The target is transcription elongation factor GreA from Chloroflexota.

Target sequence: MTTRLTQEGYDNLRAELDDLILVRRPEISIKLQETSEGKDFEDNPEMEAVRLEQSFVEGRIKELNAVLANAEIIKSKPQFSKVDLGATITVREEDGSTSQFLLVSPAEANPLIDKISYQSPFGKALLGKAVGDTVIVNAPDGDFRVEILKIE

Starting nanobody, numbered sequentially along the chain: EVQLQASGGGLVQAGGSLRLSCAASGRTSSIVMMAWFRQAPGKEREFVTAIKVISGSTSYTDSVKGRFTISRDNAKNTVYLEMNSLKPEDTAVYYCATATKPNDYTRSRLSLYDYWGQGTQVTVSS

Predicted complex (target, then binder):
């Protein structure tokens, strides 16, 4: 199972993995000991919150290990004729507003900072398209149309 | 969980300027995007502009590009709309709105926004 990544994507995921292992995991171990120390309560919401955090951290570590172990690093492209991994895409919505997105791997996706997965409905619809193409995207609140203005 | 208070509306001559503000309170840490919409009499509420909280990226509907500027004061959880070169067709009730769920494909849909302010009237006389 191979995951396509840019070199920058790989380096960013490696840095996240290192932080989880070297910083977050030890912090959680200390918090677990501290929230249980001197208390013998059945209802310990502070400890329960830390255990939920632990589950997230350990799950993310497993995910990143698998992604990085099977990564295929693609060469960066100075120019894109069509939308592909690593491209920055500028689109125009129906109301004339414009938005810009970076197309990334699923593990790097972060809609808060306009990083879209090439496996998301939006990413799939954009993949392989060229400047001037109109793309219909199926979204939970209904389909919408965008026009590709620029690929860089 | 989020309350929005919009202010700054009023009556202004064509070509004039106004500055709207929208203060958010409550569970503001969940806010990922803030926007302004407007509704003229007899028309549907329409998108004006939005700003993403973390990236700071903005988008504007065509009719206001170059005239309106959205900005945000991170410390106060307040968004501003500077409106310049106002036209009679800008007359509307202006609503601020927030989204608390991530969205990676559009900013202009009403359904994206889960909290709304009461609105502030902007009237531009000819």
């Amino acid at each position: 199972m191979t995951t396509r990544l840019t070199q920058e994507g790989y380096d960013n995921l490696r840095a996240e993995l290192d932080d989880l292992i070297l910083v977050r995991r030890p912090e959680i171990s200390i918090k677990l000991q501290e929230t249980s120390e001197g208390k013998d309560f059945e209802d310990n919401p502070e400890m329960e919150a830390v255990r939920l955090e632990q589950s997230f951290v350990e799950g993310r570590i497993k995910e990143l290990n698998a992604v990085l172990a099977n990564a295929e690093i693609i060469k960066s492209k100075p120019q894109f004729s069509k939308v592909d991994l690593g491209a920055t895409i500028t689109v125009r919505e129906e109301d004339g507003s414009t938005s810009q997105f970076l197309l990334v791997s699923p593990a790097e996706a972060n809609p808060l900072i306009d990083k879209i997965s090439y496996q998301s409905p939006f990413g799939k619809a954009l993949l392989g398209k060229a400047v001037g193409d109109t793309v219909i995207v199926n979204a939970p609140d209904g389909d919408f149309r965008v026009e590709i203005l620029k690929i860089e | 969980e989020v309350q929005l208070q919009a202010s700054g509306g009023g009556l202004v001559q064509a070509g004039g300027s106004l500055r709207l503000s929208c203060a958010a309170s409550g569970r503001t840490s969940s806010i990922v995007m803030m926007a302004w919409f407007r509704q003229a009499p007899g028309k549907e509420r329409e998108f004006v502009t939005a700003i993403k909280v973390i990236s700071g990226s903005t988008s504007y509907t065509d009719s206001v590009k170059g005239r309106f500027t959205i900005s945000r004061d991170n410390a106060k959880n307040t968004v501003y709309l500077e409106m310049n070169s106002l036209k009679p067709e800008d007359t509307a009730v202006y609503y601020c709105a927030t989204a608390t769920k991530p969205n990676d494909y559009t900013r202009s849909r009403l359904s994206l926004y889960d909290y709304w302010g009461q609105g502030t009237q902007v009237t531009v006389s000819s």

All structures here are computed, so every effect on binding is a prediction, not a measurement.

## Variant 1: I54M

Binder I54, in CDR2, rests against target L112 and I113. Claim: I54M is predicted to bind better than its parent, the starting design. Agree or disagree?

Result: Disagree; predicted binding is about equal. Methionine touches the same residues, and binder R109 gains contact with target D141. Either hydrophobic side chain seems to suit this patch. The parent stays.

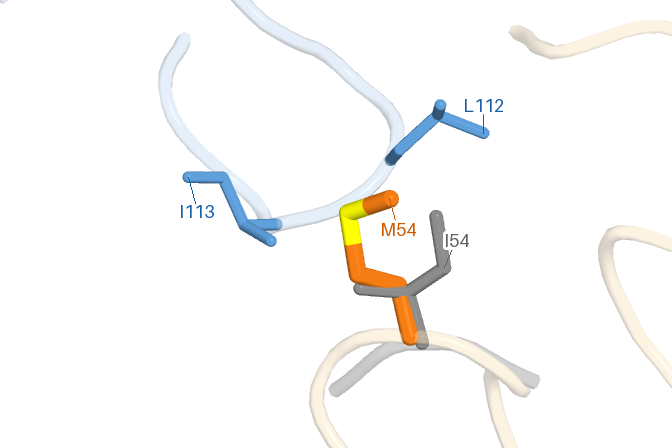
I54M beside target L112 and I113, with the old side chain gray, the new one orange and target residues blue. Only one of the repeated predictions is pictured each time, with dashes for its possible hydrogen bonds; the text follows the consensus of the predictions, so the two can differ.

## Variant 2: S55Y

Binder S55, also in CDR2, touches target I113. Is the S55Y variant a weaker or stronger partner for GreA?

Result: Weaker, the prediction suggests. The variant cannot be placed reliably on the target, so contacts offer no explanation, though the ring may be too bulky here. S55 stays.

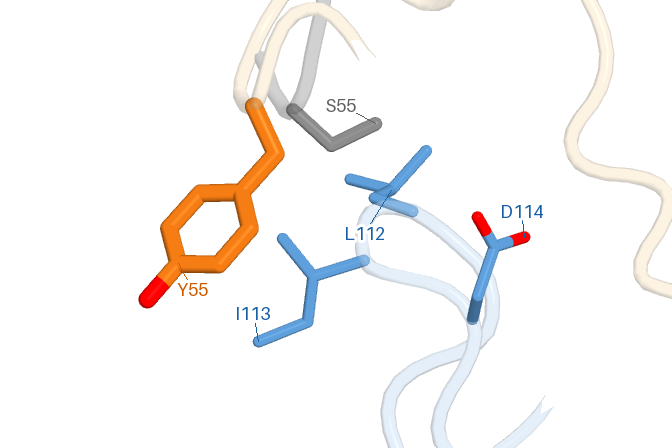
S55Y with target L112, I113 and D114.

## Variant 3: Y105D

In CDR3, binder Y105 lies against target F122, A139, P140 and F144. Is Y105D an improvement over the parent?

Result: No, it is a large step backward in predicted binding, and it is dropped. No dependable pose emerges. A likely reason is that a short, charged side chain covers this hydrophobic patch poorly and is costly to remove from water.

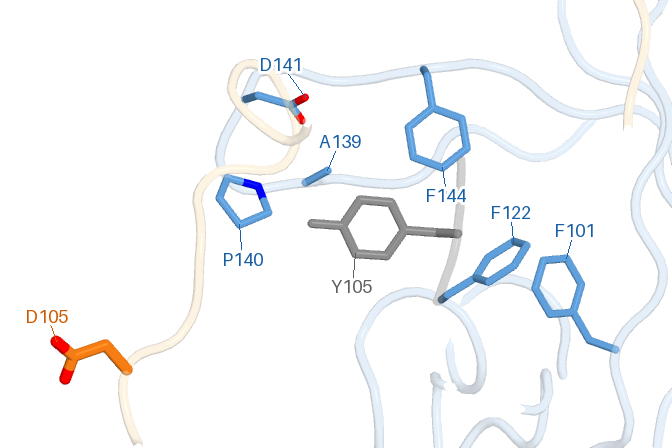
Y105D, laid onto the parent's pose, with target F122, A139, P140 and F144.

## Variant 4: D104N

Binder D104, in CDR3, contacts target P111 and I116. Claim: D104N, which removes its charge, is a better predicted binder than the parent. Agree or disagree?

Result: Disagree; the two are modelled as about equal. Asparagine keeps those contacts and adds a hydrogen bond to the backbone of target K115. The charge appears dispensable, but D104 stays.

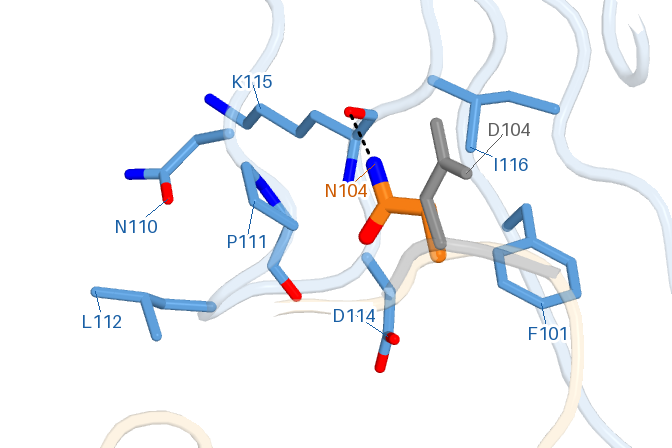
D104N among target P111, K115 and I116.

## Variant 5: Y105W

Y105W enlarges the CDR3 ring that meets target F122, A139, P140 and F144. Does this make a weaker or stronger partner?

Result: Apparently neither, by prediction. Tryptophan covers the same residues, suggesting that the patch accepts a larger aromatic group without rewarding it. The parent keeps Y105.

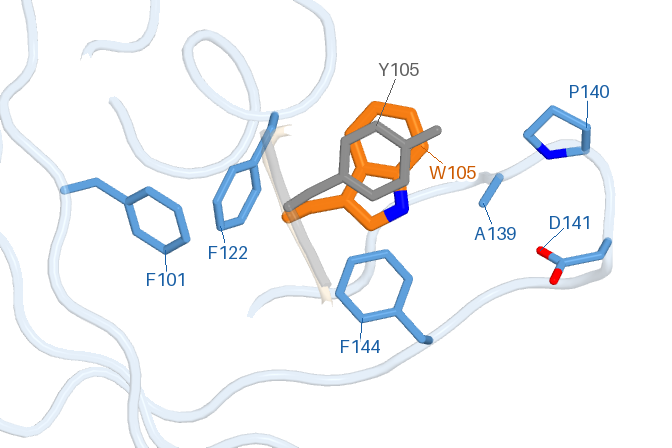
Y105W with target F122, A139, P140 and F144.

## Variant 6: R107Y

Binder R107, in CDR3, forms a salt bridge with target D114. Does R107Y improve on the parent for binding GreA?

Result: Yes, the predicted improvement is large, and this variant becomes the parent. Y107 gives up the salt bridge, lies against target S99 and hydrogen-bonds through its backbone to target E93.

Elsewhere, hydrogen bonds form from binder S59 to the target T98 backbone, binder T61 to target D95, and binder D104 to target S120. Binder D104 leaves target P111, and binder R109 loses its bonds to the backbone of target D141 and G142. The ring may seat the nanobody better along the target strand carrying S99.

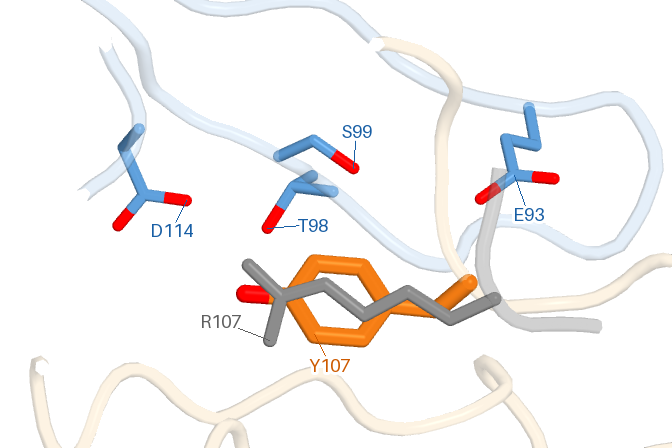
R107Y with target E93, T98, S99 and D114.

## Variant 7: T106G

Binder T106, in CDR3, hydrogen-bonds to target E93 and presses against both it and target F122. Claim: T106G is expected to bind better than the new parent. Agree or disagree?

Result: Disagree; it is predicted to bind worse. Glycine only grazes target E93. Binder S108 gains a hydrogen bond to target D95, but binder T61, D62 and K65 lose bonds to target D95 or G96. Removing the hydroxyl and loosening the loop probably both hurt. The change is discarded.

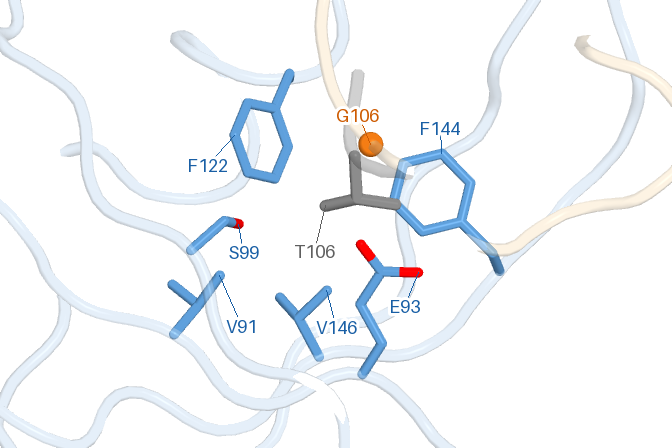
T106G near target E93, F122 and F144.

## Variant 8: K52R

Binder K52, in CDR2, makes a salt bridge with target D114 and a hydrogen bond to the backbone of target P111. Is K52R a weaker or stronger partner?

Result: Weaker, as modelled. Arginine preserves the salt bridge but loses the backbone bond. Lysine's compact charged tip may fit between these groups better than arginine's broad one, and K52 stays.

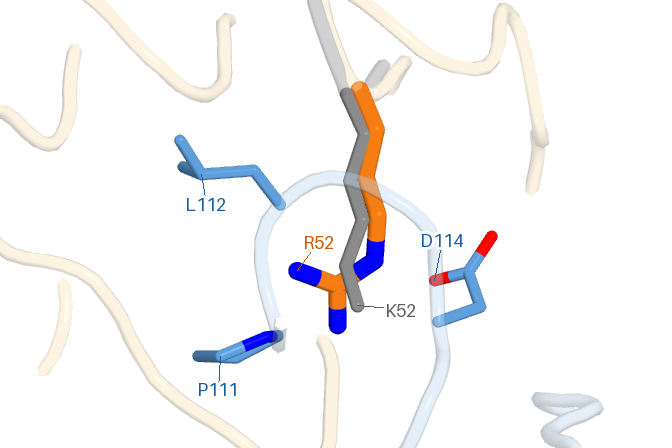
K52R beside target P111, L112 and D114.

## Variant 9: D104E

In the current parent, binder D104 touches target I116 and hydrogen-bonds to target S120. Is lengthening this CDR3 acid with D104E an improvement?

Result: No, predicted binding is on par. Glutamate makes the same contacts, so the site seems to have room for the extra length but no use for it. The parent is unchanged.

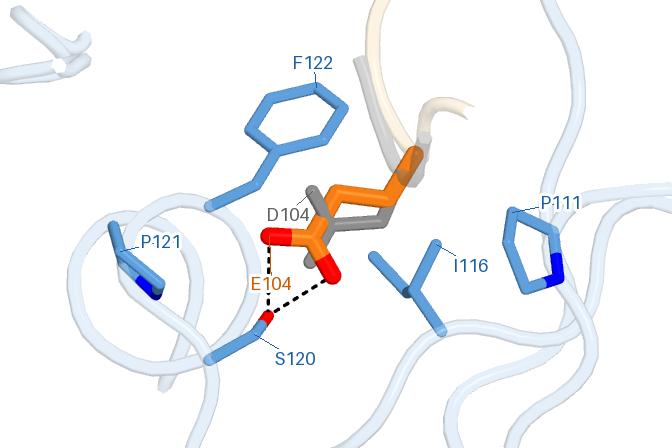
D104E with target I116, S120 and their neighbors.

## Variant 10: Y107S

The ring of binder Y107 meets target S99, while its backbone bonds to target E93. Claim: shrinking this CDR3 residue with Y107S improves predicted binding. Agree or disagree?

Result: Disagree; computed binding is far worse. The backbone bond survives, but the packing against target S99 disappears, along with hydrogen bonds from binder S59, T61 and D62 to target T98 or D95. The ring apparently supports the wider interface in a way a small polar group cannot. Y107 stays.

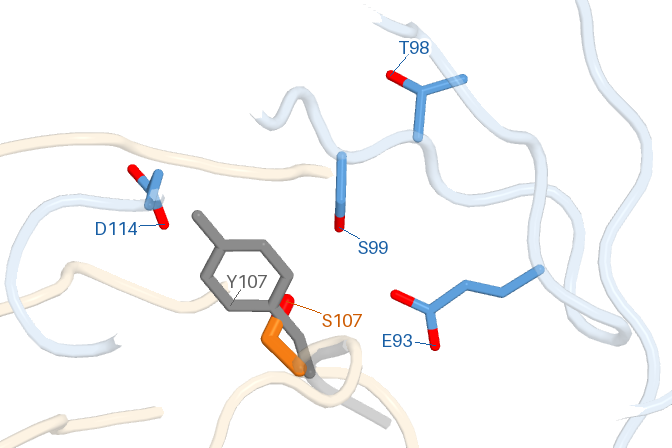
Y107S with target E93, T98, S99 and D114.

## Variant 11: Y105I

Binder Y105 now contacts target F122, A139 and F144. Y105I swaps this CDR3 ring for a branched aliphatic group. Is the variant a weaker or stronger partner?

Result: Neither, according to the prediction. Isoleucine keeps target F122, shifts toward target F101, P111 and I116, and bonds through its backbone to target S99. Binder T106 gains contact with target F144 but loses its bond to target E93, while binder D104 releases target I116 and S120. New hydrophobic packing may offset the losses. The parent keeps tyrosine.

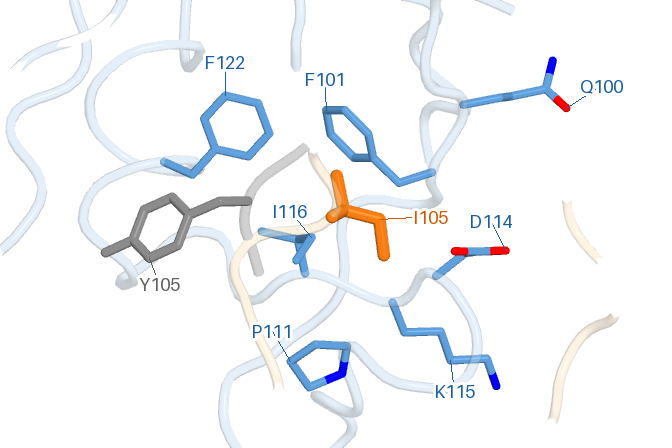
Y105I among target F101, P111, I116 and F122.

## Variant 12: Y107W

Y107W puts a larger ring at the CDR3 position that touches target S99 and bonds through its backbone to target E93. Is it an improvement over the parent?

Result: No, predicted binding falls sharply, and Y107 stays. Tryptophan retains those contacts and even adds a hydrogen bond to target S99, but binder T61 and D62 lose bonds to target D95. The local contacts do not explain so large a drop; the extra bulk may displace the nearby framework.

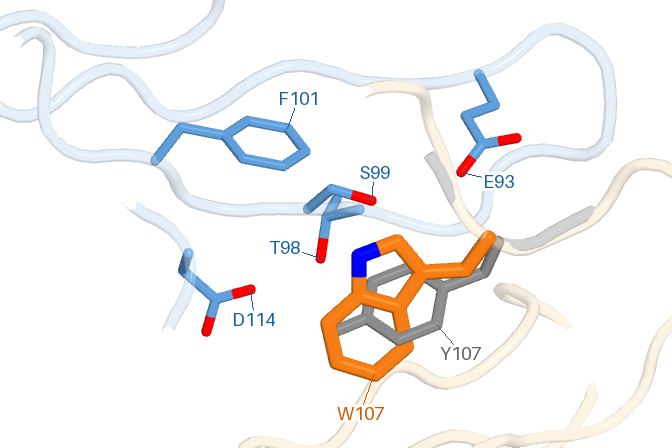
Y107W with target E93, S99, F101 and D114.

## Variant 13: T106S

Binder T106 hydrogen-bonds to target E93 and leans on target E93 and F122. T106S removes a methyl group from this CDR3 residue. Claim: the variant is a better predicted binder than the parent. Agree or disagree?

Result: Agree, it is predicted to bind better and becomes the parent. Serine sheds the packing but keeps the hydrogen bond. Binder Y60 and D62 form backbone-to-backbone bonds with target T98 and G96, respectively, and binder Y107 bonds to target D114. Bonds from binder S57 to target D114, and from binder T61 and D62 to target D95, are lost. Serine may let the loop settle more comfortably while retaining the hydroxyl that glycine lacks.

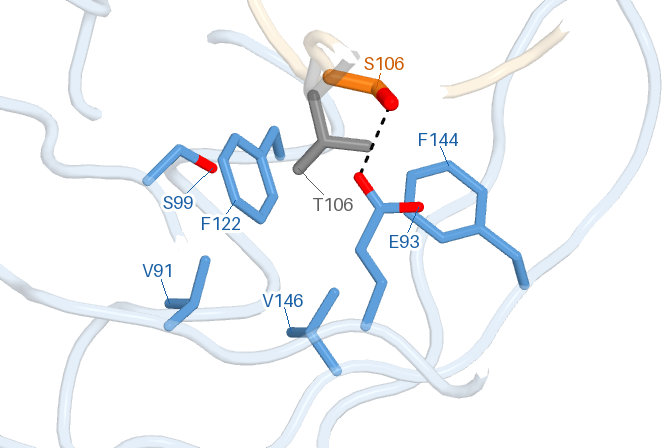
T106S near target E93, F122 and F144.

## Variant 14: I54L

Binder I54 still sits against target L112 and I113. Does moving the branch of this CDR2 side chain with I54L give a weaker or stronger partner?

Result: Apparently neither, in the model. Leucine reaches the same residues, as methionine does, so this contact seems tolerant of different hydrophobic shapes. I54 stays.

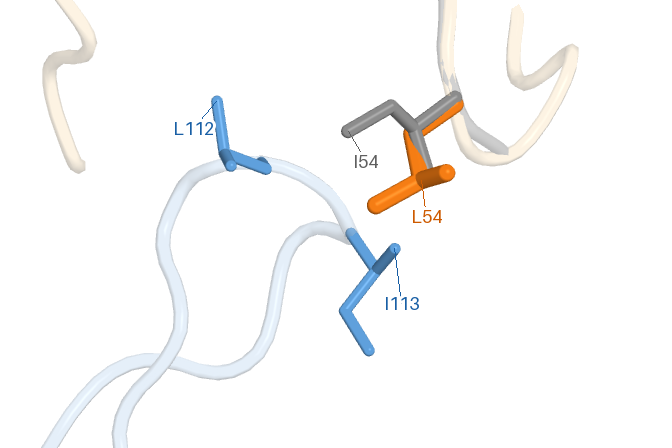
I54L beside target L112 and I113.

## Variant 15: S57H

Binder S57, in CDR2, now only brushes target D114. Is S57H an improvement over the parent?

Result: No, computed binding is on par. Histidine hydrogen-bonds to target D114. Binder S59 and Y105 gain bonds to target S99 and D141, respectively, while binder D62 loses packing against target G96. The added bonds may merely replace bonds to water. S57 stays.

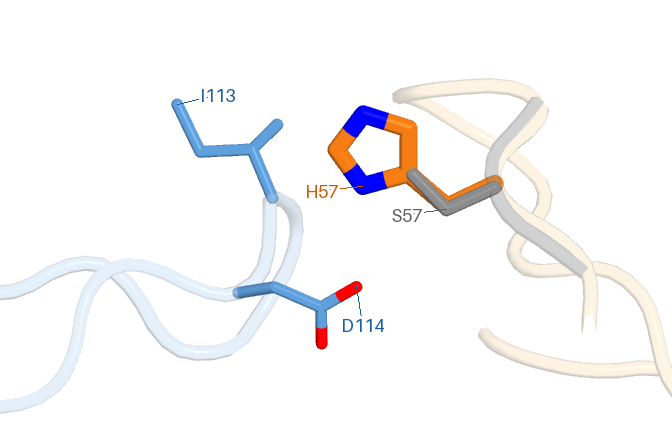
S57H beside target I113 and D114.

## Variant 16: N103D

Binder N103, in CDR3, makes only glancing contact with target P111. Claim: N103D is expected to bind better than the parent. Agree or disagree?

Result: Disagree; it is predicted to bind far worse, and N103 stays. Aspartate likewise hardly reaches target P111. Binder Y60 and D62 lose their backbone bonds to target T98 and G96, and binder K52 loses packing against target D114. Binder S55 and S57 gain bonds to target D114, and the binder Y105 backbone gains one to target S99. Contacts at position 103 do not explain the loss; the added charge may disturb the loop or be repelled by this acidic target surface.

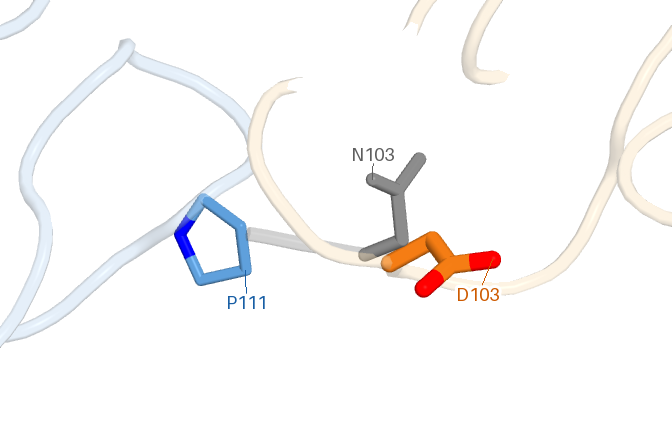
N103D beside target P111.

## What GreA asks of a binder

The best design carries R107Y and T106S: EVQLQASGGGLVQAGGSLRLSCAASGRTSSIVMMAWFRQAPGKEREFVTAIKVISGSTSYTDSVKGRFTISRDNAKNTVYLEMNSLKPEDTAVYYCATATKPNDYSYSRLSLYDYWGQGTQVTVSS

It is predicted to bind far better than the starting nanobody, with moderate confidence in the modelled interface.

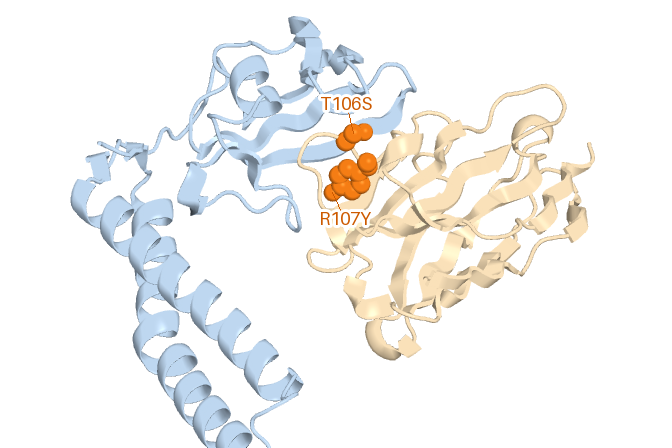
The whole final complex, with the target pale blue, the binder pale orange and the changed side chains, Y107 and S106, as orange spheres.

In binder CDR3, the predictions favor tyrosine at 107, against target S99 and D114, well above arginine, serine or tryptophan. At 106 they favor serine, a small hydroxyl partner for target E93, over threonine and especially glycine. Both gains coincide with new hydrogen bonds between binder residues 59 to 62 and the target stretch from D95 to T98. Binder position 105 calls for a hydrophobic group near target F122: tyrosine, tryptophan and isoleucine fare alike.

In binder CDR2, the predictions favor lysine at 52, linking target D114 and the P111 backbone. Isoleucine, leucine or methionine at 54 can cover target L112 and I113. The changes tried at binder positions 57 and 104 make little predicted difference, even when they add hydrogen bonds. The predictions argue against tyrosine at 55 and arginine at 52, and strongly against aspartate at 103 or 105.